Interviewer: A phenylalanine stands out on a loop of our target, the bacterial molybdopterin synthase sulfur carrier subunit.

The target sequence is: MKLKIKYFAAMREKAGVSEEILETNCKDALELLNELDKKYNFNLDRDHLKVAINEEYSSFDSSLKENDTLVFIPPVAGG

The starting minibinder, 73 residues long, is: NPAERAVERAARRMVERALDAGELSSERIFEKASNIWLRLRRKYPEVEASDVLVIVFDVADEVVKERRRRAAQ

The predicted pose of the binder on its target:
Amino acid sequence: MKLKIKYFAAMREKAGVSEEILETNCKDALELLNELDKKYNFNLDRDHLKVAINEEYSSFDSSLKENDTLVFIPPVAGG
Amino acid sequence: NPAERAVERAARRMVERALDAGELSSERIFEKASNIWLRLRRKYPEVEASDVLVIVFDVADEVVKERRRRAAQ
Repeated sequence: MKLKIKYFAAMREKAGVSEEILETNCKDALELLNELDKKYNFNLDRDHLKVAINEEYSSFDSSLKENDTLVFIPPVAGG
Repeated sequence: NPAERAVERAARRMVERALDAGELSSERIFEKASNIWLRLRRKYPEVEASDVLVIVFDVADEVVKERRRRAAQ
């Protein structure tokens, strides 16, 4: 399954890129976040992290499908 | 890129006003990013809504950091 992930603020700094296309078998946004966190070590407060899938606020339980675009939204107040 | 600059200018104005009013939040930023995209998509049809969302949140982070840095001096 191919996904597009966009990063900003601290996540972009940790990832070293502003976006990437990822081939993955992750079933939901939480599994995807865990995979990316292992890769980049975002070290963010997950209780305050949000996700948008295809420009809609979504839950981390949301199922992923081919060609979804995900943006993980860290807390605004501090980067 | 002129489209990105236009989004950045609109985002900075929105973020500054929200901070002055004490109303900045992720939910408000998300709502306002949609409005910015709708205004600009006629002139810049190549701009995706997800790109606008990323730019607006980047600007918000930058402005908040700038204000905190000034306050700490």

What surrounds that phenylalanine?

Designer: That is target F8, which forms a nonpolar patch with V71, I73 and V76. The site also includes the target's Y57 and its charged K6, R12 and E55. Every structure here is predicted, and every binding outcome is computed from those structures rather than measured.

Interviewer: The first round is A49->P, in binder helix 3. What happens?

Designer: Computed binding holds steady. Proline rests against target E55 just as alanine does, so the starting sequence remains our working design.

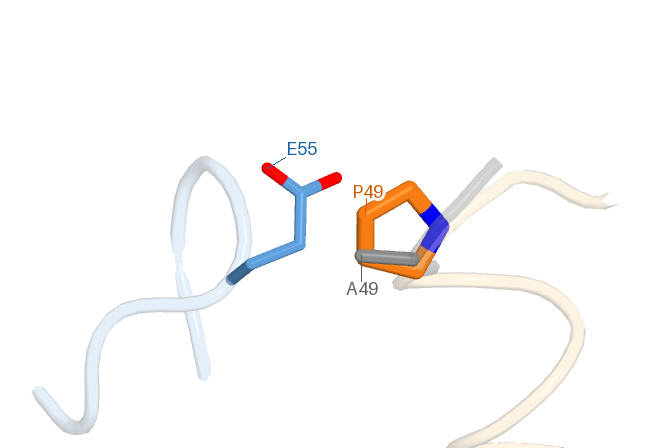
A49->P beside target E55, with the old side chain gray, the new one orange and the target's residues blue. In every panel, a dashed line is a polar contact in that particular model; only those that persist from model to model count as bonds in the text.

Interviewer: And P2->A, in helix 1?

Designer: The modelled interface is about as good as before. Neither residue keeps any contact with the target, and P2 stays.

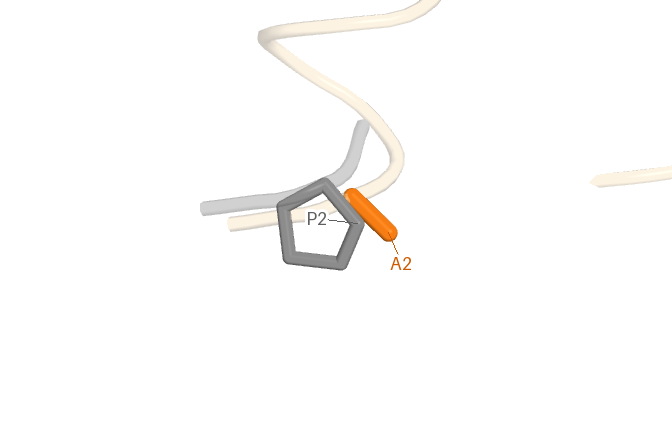
P2->A, with no target residue near enough to draw.

Interviewer: What about V54->A, in helix 3?

Designer: It is predicted to impair binding. Valine nestles against target K6, F8 and V71, while the alanine variant cannot be placed reliably. Losing two methyl groups probably leaves that space underfilled.

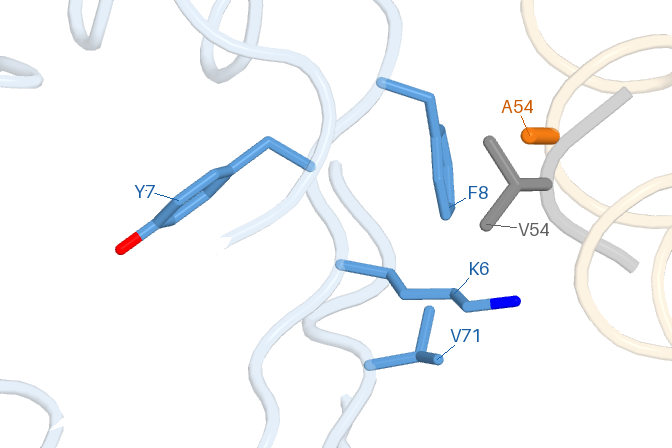
V54->A with target K6, Y7, F8 and V71.

Interviewer: How does D58->E fare, a turn further along?

Designer: Predicted binding is essentially unchanged. Aspartate hydrogen-bonds to the backbone of target A9 and forms a salt bridge with target R12. Glutamate keeps the charge, but its pose is too uncertain to tell whether those bonds survive. D58 stays.

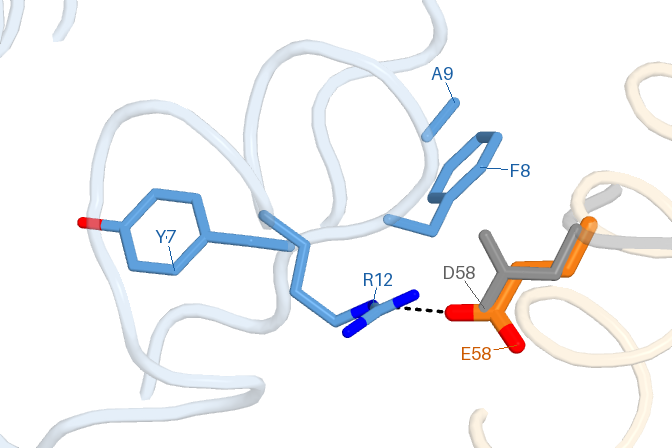
D58->E with target Y7, F8, A9 and R12.

Interviewer: And its binder neighbour, F57->Y?

Designer: Computed binding stays about level. The phenylalanine lies on target F8, I73 and V76. Tyrosine's ring may serve similarly, though the variant's placement is doubtful, and the change is not kept.

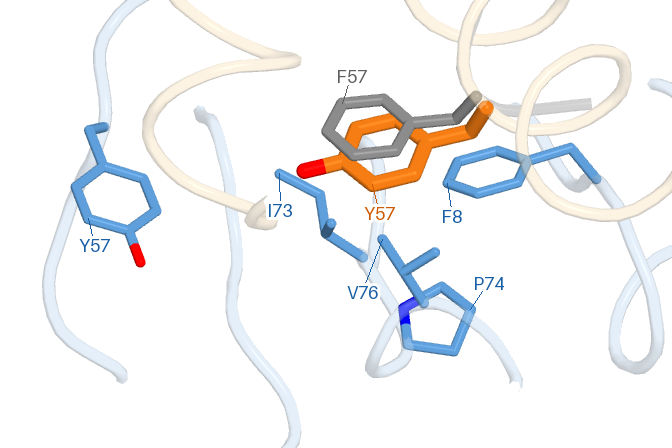
Binder F57->Y with target F8, Y57, I73, P74 and V76.

Interviewer: What does S26->Y do in helix 2?

Designer: It makes little difference to predicted binding. Serine's backbone hydrogen-bonds to target Y57. Tyrosine instead bonds to the backbones of target H48 and P74 and touches K50 and the stretch from I73 to V76. The added contacts bring no evident benefit, so serine remains.

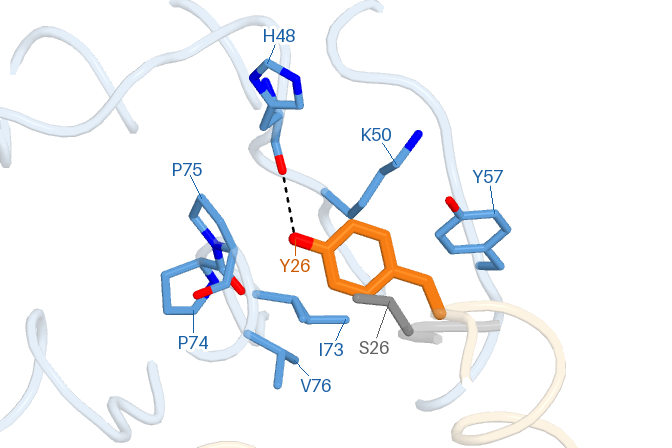
S26->Y with target H48, K50, Y57 and I73 through V76.

Interviewer: And E48->W, in the loop before helix 3?

Designer: The modelled interface deteriorates. Glutamate forms a salt bridge with target K6, and the tryptophan variant has no dependable pose. Either the lost charge or the added bulk could be responsible.

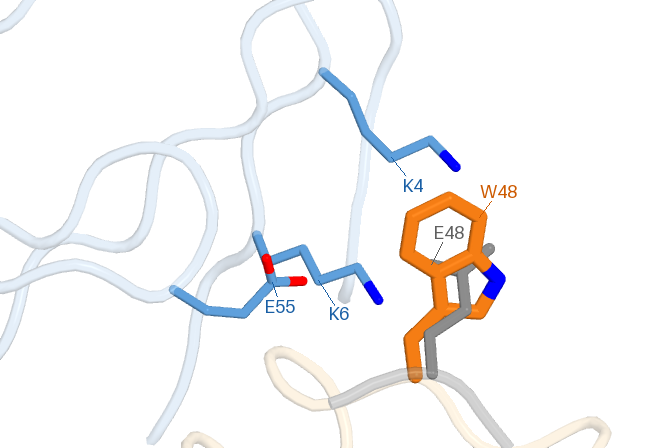
E48->W with target K4, K6 and E55.

Interviewer: What about A33->V, in helix 2?

Designer: Computed binding goes up sharply, and this becomes the working design. Neither residue steadily touches the target, but the neighbours rearrange. Binder S34 now lies against target Y57 and hydrogen-bonds to it, binder F30 trades target E55 and E56 for K50, and binder E27 leaves target Y57. The larger side chain may alter how helix 2 sits.

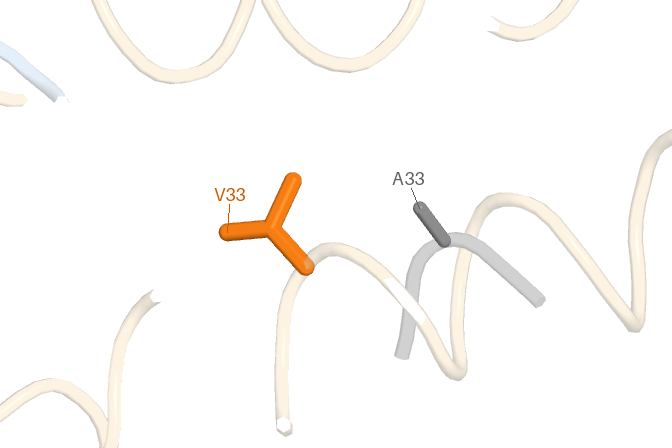
A33->V, with the old binder laid onto the new pose and no target residue near enough to draw.

Interviewer: With V33 in place, how does W37->I fare in the same helix?

Designer: It is predicted to diminish binding greatly. Tryptophan covers target E55 and Y57, whereas the isoleucine variant cannot be positioned with confidence. A compact, branched chain probably cannot replace that broad ring.

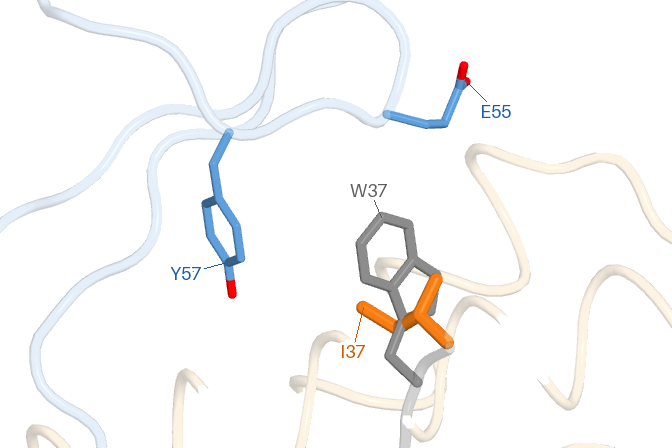
W37->I with target E55 and Y57.

Interviewer: And F57->I, in binder helix 3?

Designer: Computed binding drops steeply. Phenylalanine's fit against target F8, I73 and V76 gives way to an uncertain pose. Since tyrosine is tolerated in the starting design, the patch seems to prefer an aromatic ring.

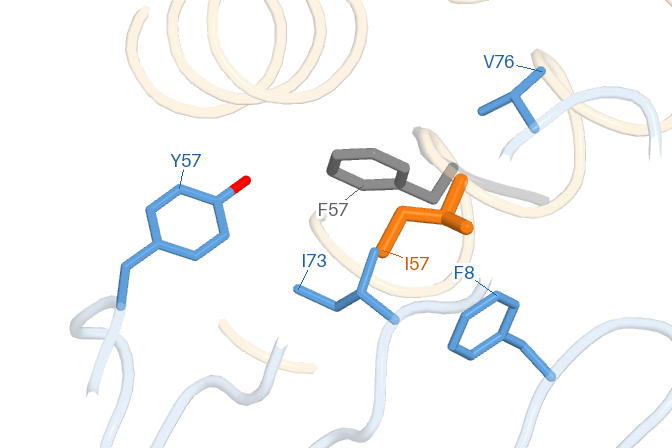
Binder F57->I with target F8, Y57, I73 and V76.

Interviewer: What comes of D61->I, further along that helix?

Designer: It is predicted to impair binding. Aspartate touches target A9 and hydrogen-bonds to the backbone of target A77. Isoleucine meets target F8, A9 and V76, but its side chain cannot make that bond, which may be the cost. Binder R41 also loses its salt bridge to target E55, and binder R68 replaces K65 against target A77.

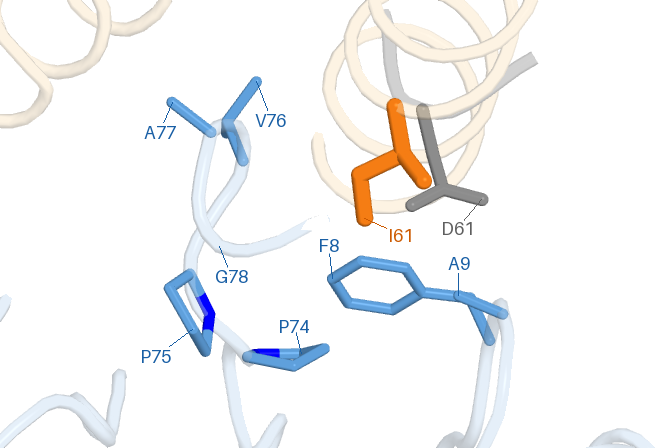
D61->I with target F8, A9 and P74 through G78.

Interviewer: And F30->Y, in helix 2?

Designer: The modelled interface deteriorates badly. Both rings contact target K50, Y57 and I73. Around target E55, binder R41 loses its salt bridge, binder S50 gains a contact, and the like charge of binder E48 is no longer close. These shifts do not clearly explain so large a loss.

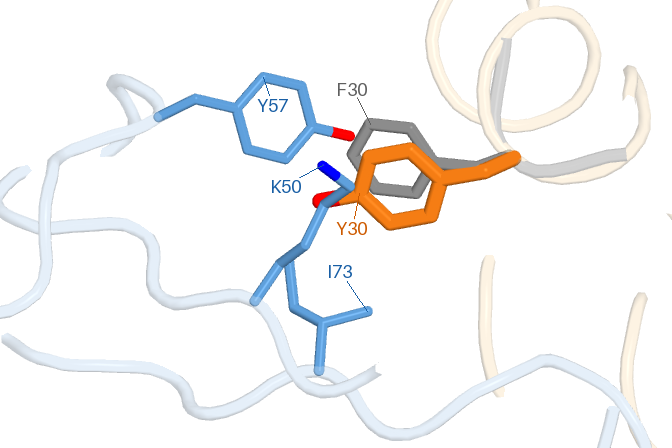
F30->Y with target K50, Y57 and I73.

Interviewer: What does the round with A49->E show?

Designer: Computed binding goes down a long way. Alanine sits against target E55, and the glutamate variant finds no trustworthy placement. Uncharged proline is tolerated here in the starting design, so repulsion between the two acids is a plausible cause.

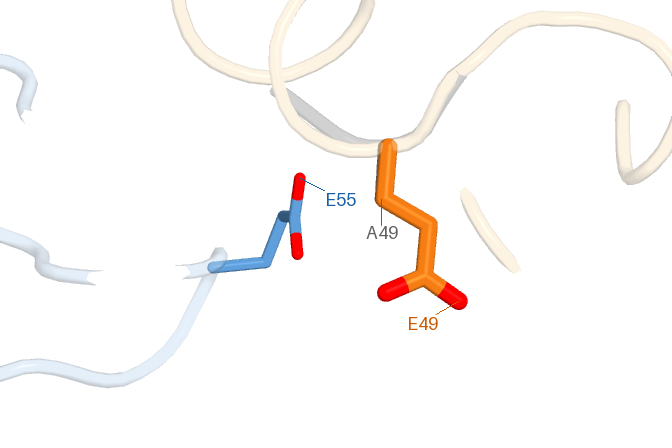
A49->E beside target E55.

Interviewer: How about V54->Q, in helix 3?

Designer: That is predicted to diminish binding severely. Valine fits among target K6, F8 and V71, while glutamine leaves the pose unresolved. Together with the alanine result, this suggests a need for both valine's size and its nonpolar surface.

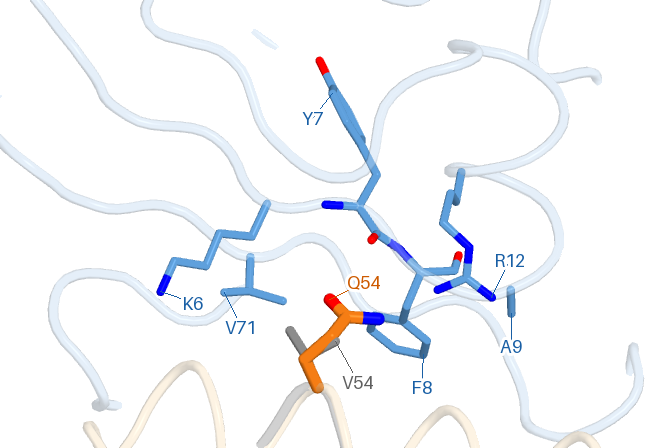
V54->Q laid onto the earlier design's pose, with target K6 through A9, R12 and V71.

Interviewer: And W37->L, in helix 2?

Designer: The modelled interface deteriorates greatly. No reliable pose replaces tryptophan's contact with target E55 and Y57. Leucine and isoleucine fare alike, so hydrophobicity alone appears insufficient here.

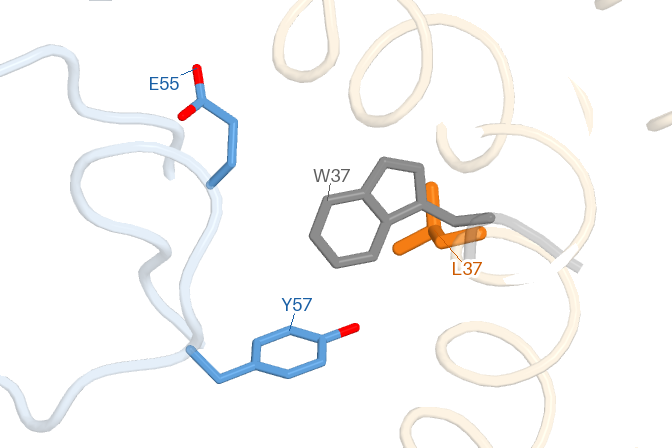
W37->L with target E55 and Y57.

Interviewer: What about S26->P, in the same helix?

Designer: It is predicted to boost binding, and it joins the working design. Serine by now only grazes target G79, whereas proline settles against it. Binder A60 gains contact with target V76, while binder V54 loses target K6. Proline may help by stiffening this part of the binder, which tyrosine would not do, although that comparison lacks V33.

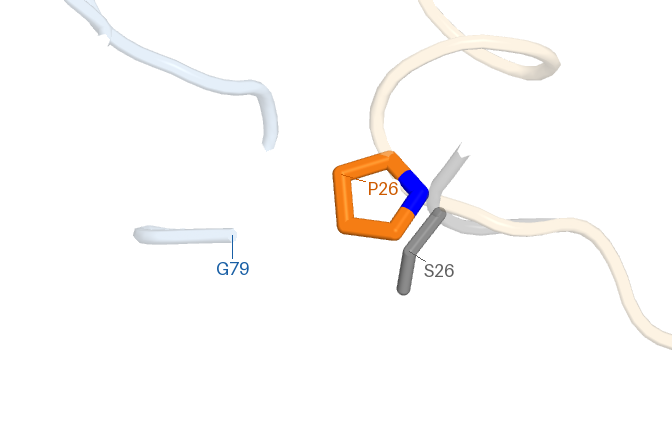
S26->P beside target G79.

Interviewer: Which design comes out best overall?

Designer: The one carrying A33->V + S26->P. It is predicted to bind far better than the start, and its interface is modelled with confidence.

Its sequence is: NPAERAVERAARRMVERALDAGELSPERIFEKVSNIWLRLRRKYPEVEASDVLVIVFDVADEVVKERRRRAAQ

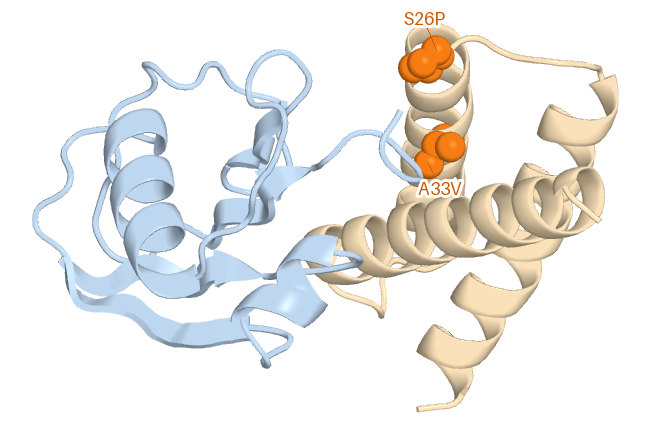
The whole final complex, with the target pale blue, the binder pale orange and the side chains from A33->V + S26->P as orange spheres.

Interviewer: So what does this target want from a binder?

Designer: The predictions favor a nonpolar centre on binder helix 3, with an aromatic ring at 57 over target F8, I73 and V76, and valine at 54 against target F8. On helix 2, they favor tryptophan at 37 and phenylalanine at 30, both against target Y57, with valine at 33 away from the contact surface and proline at 26 meeting target G79.

At the rim, they favor keeping the binder's acids: E48 for target K6, D58 for target R12 and the A9 backbone, and D61 for the backbone of target A77. They disfavor an acid at binder position 49, aliphatic replacements for the rings at 37 and 57, a smaller or polar residue at 54, a hydroxyl on the ring at 30, and hydrophobic substitutes for the acids at 48 and 61.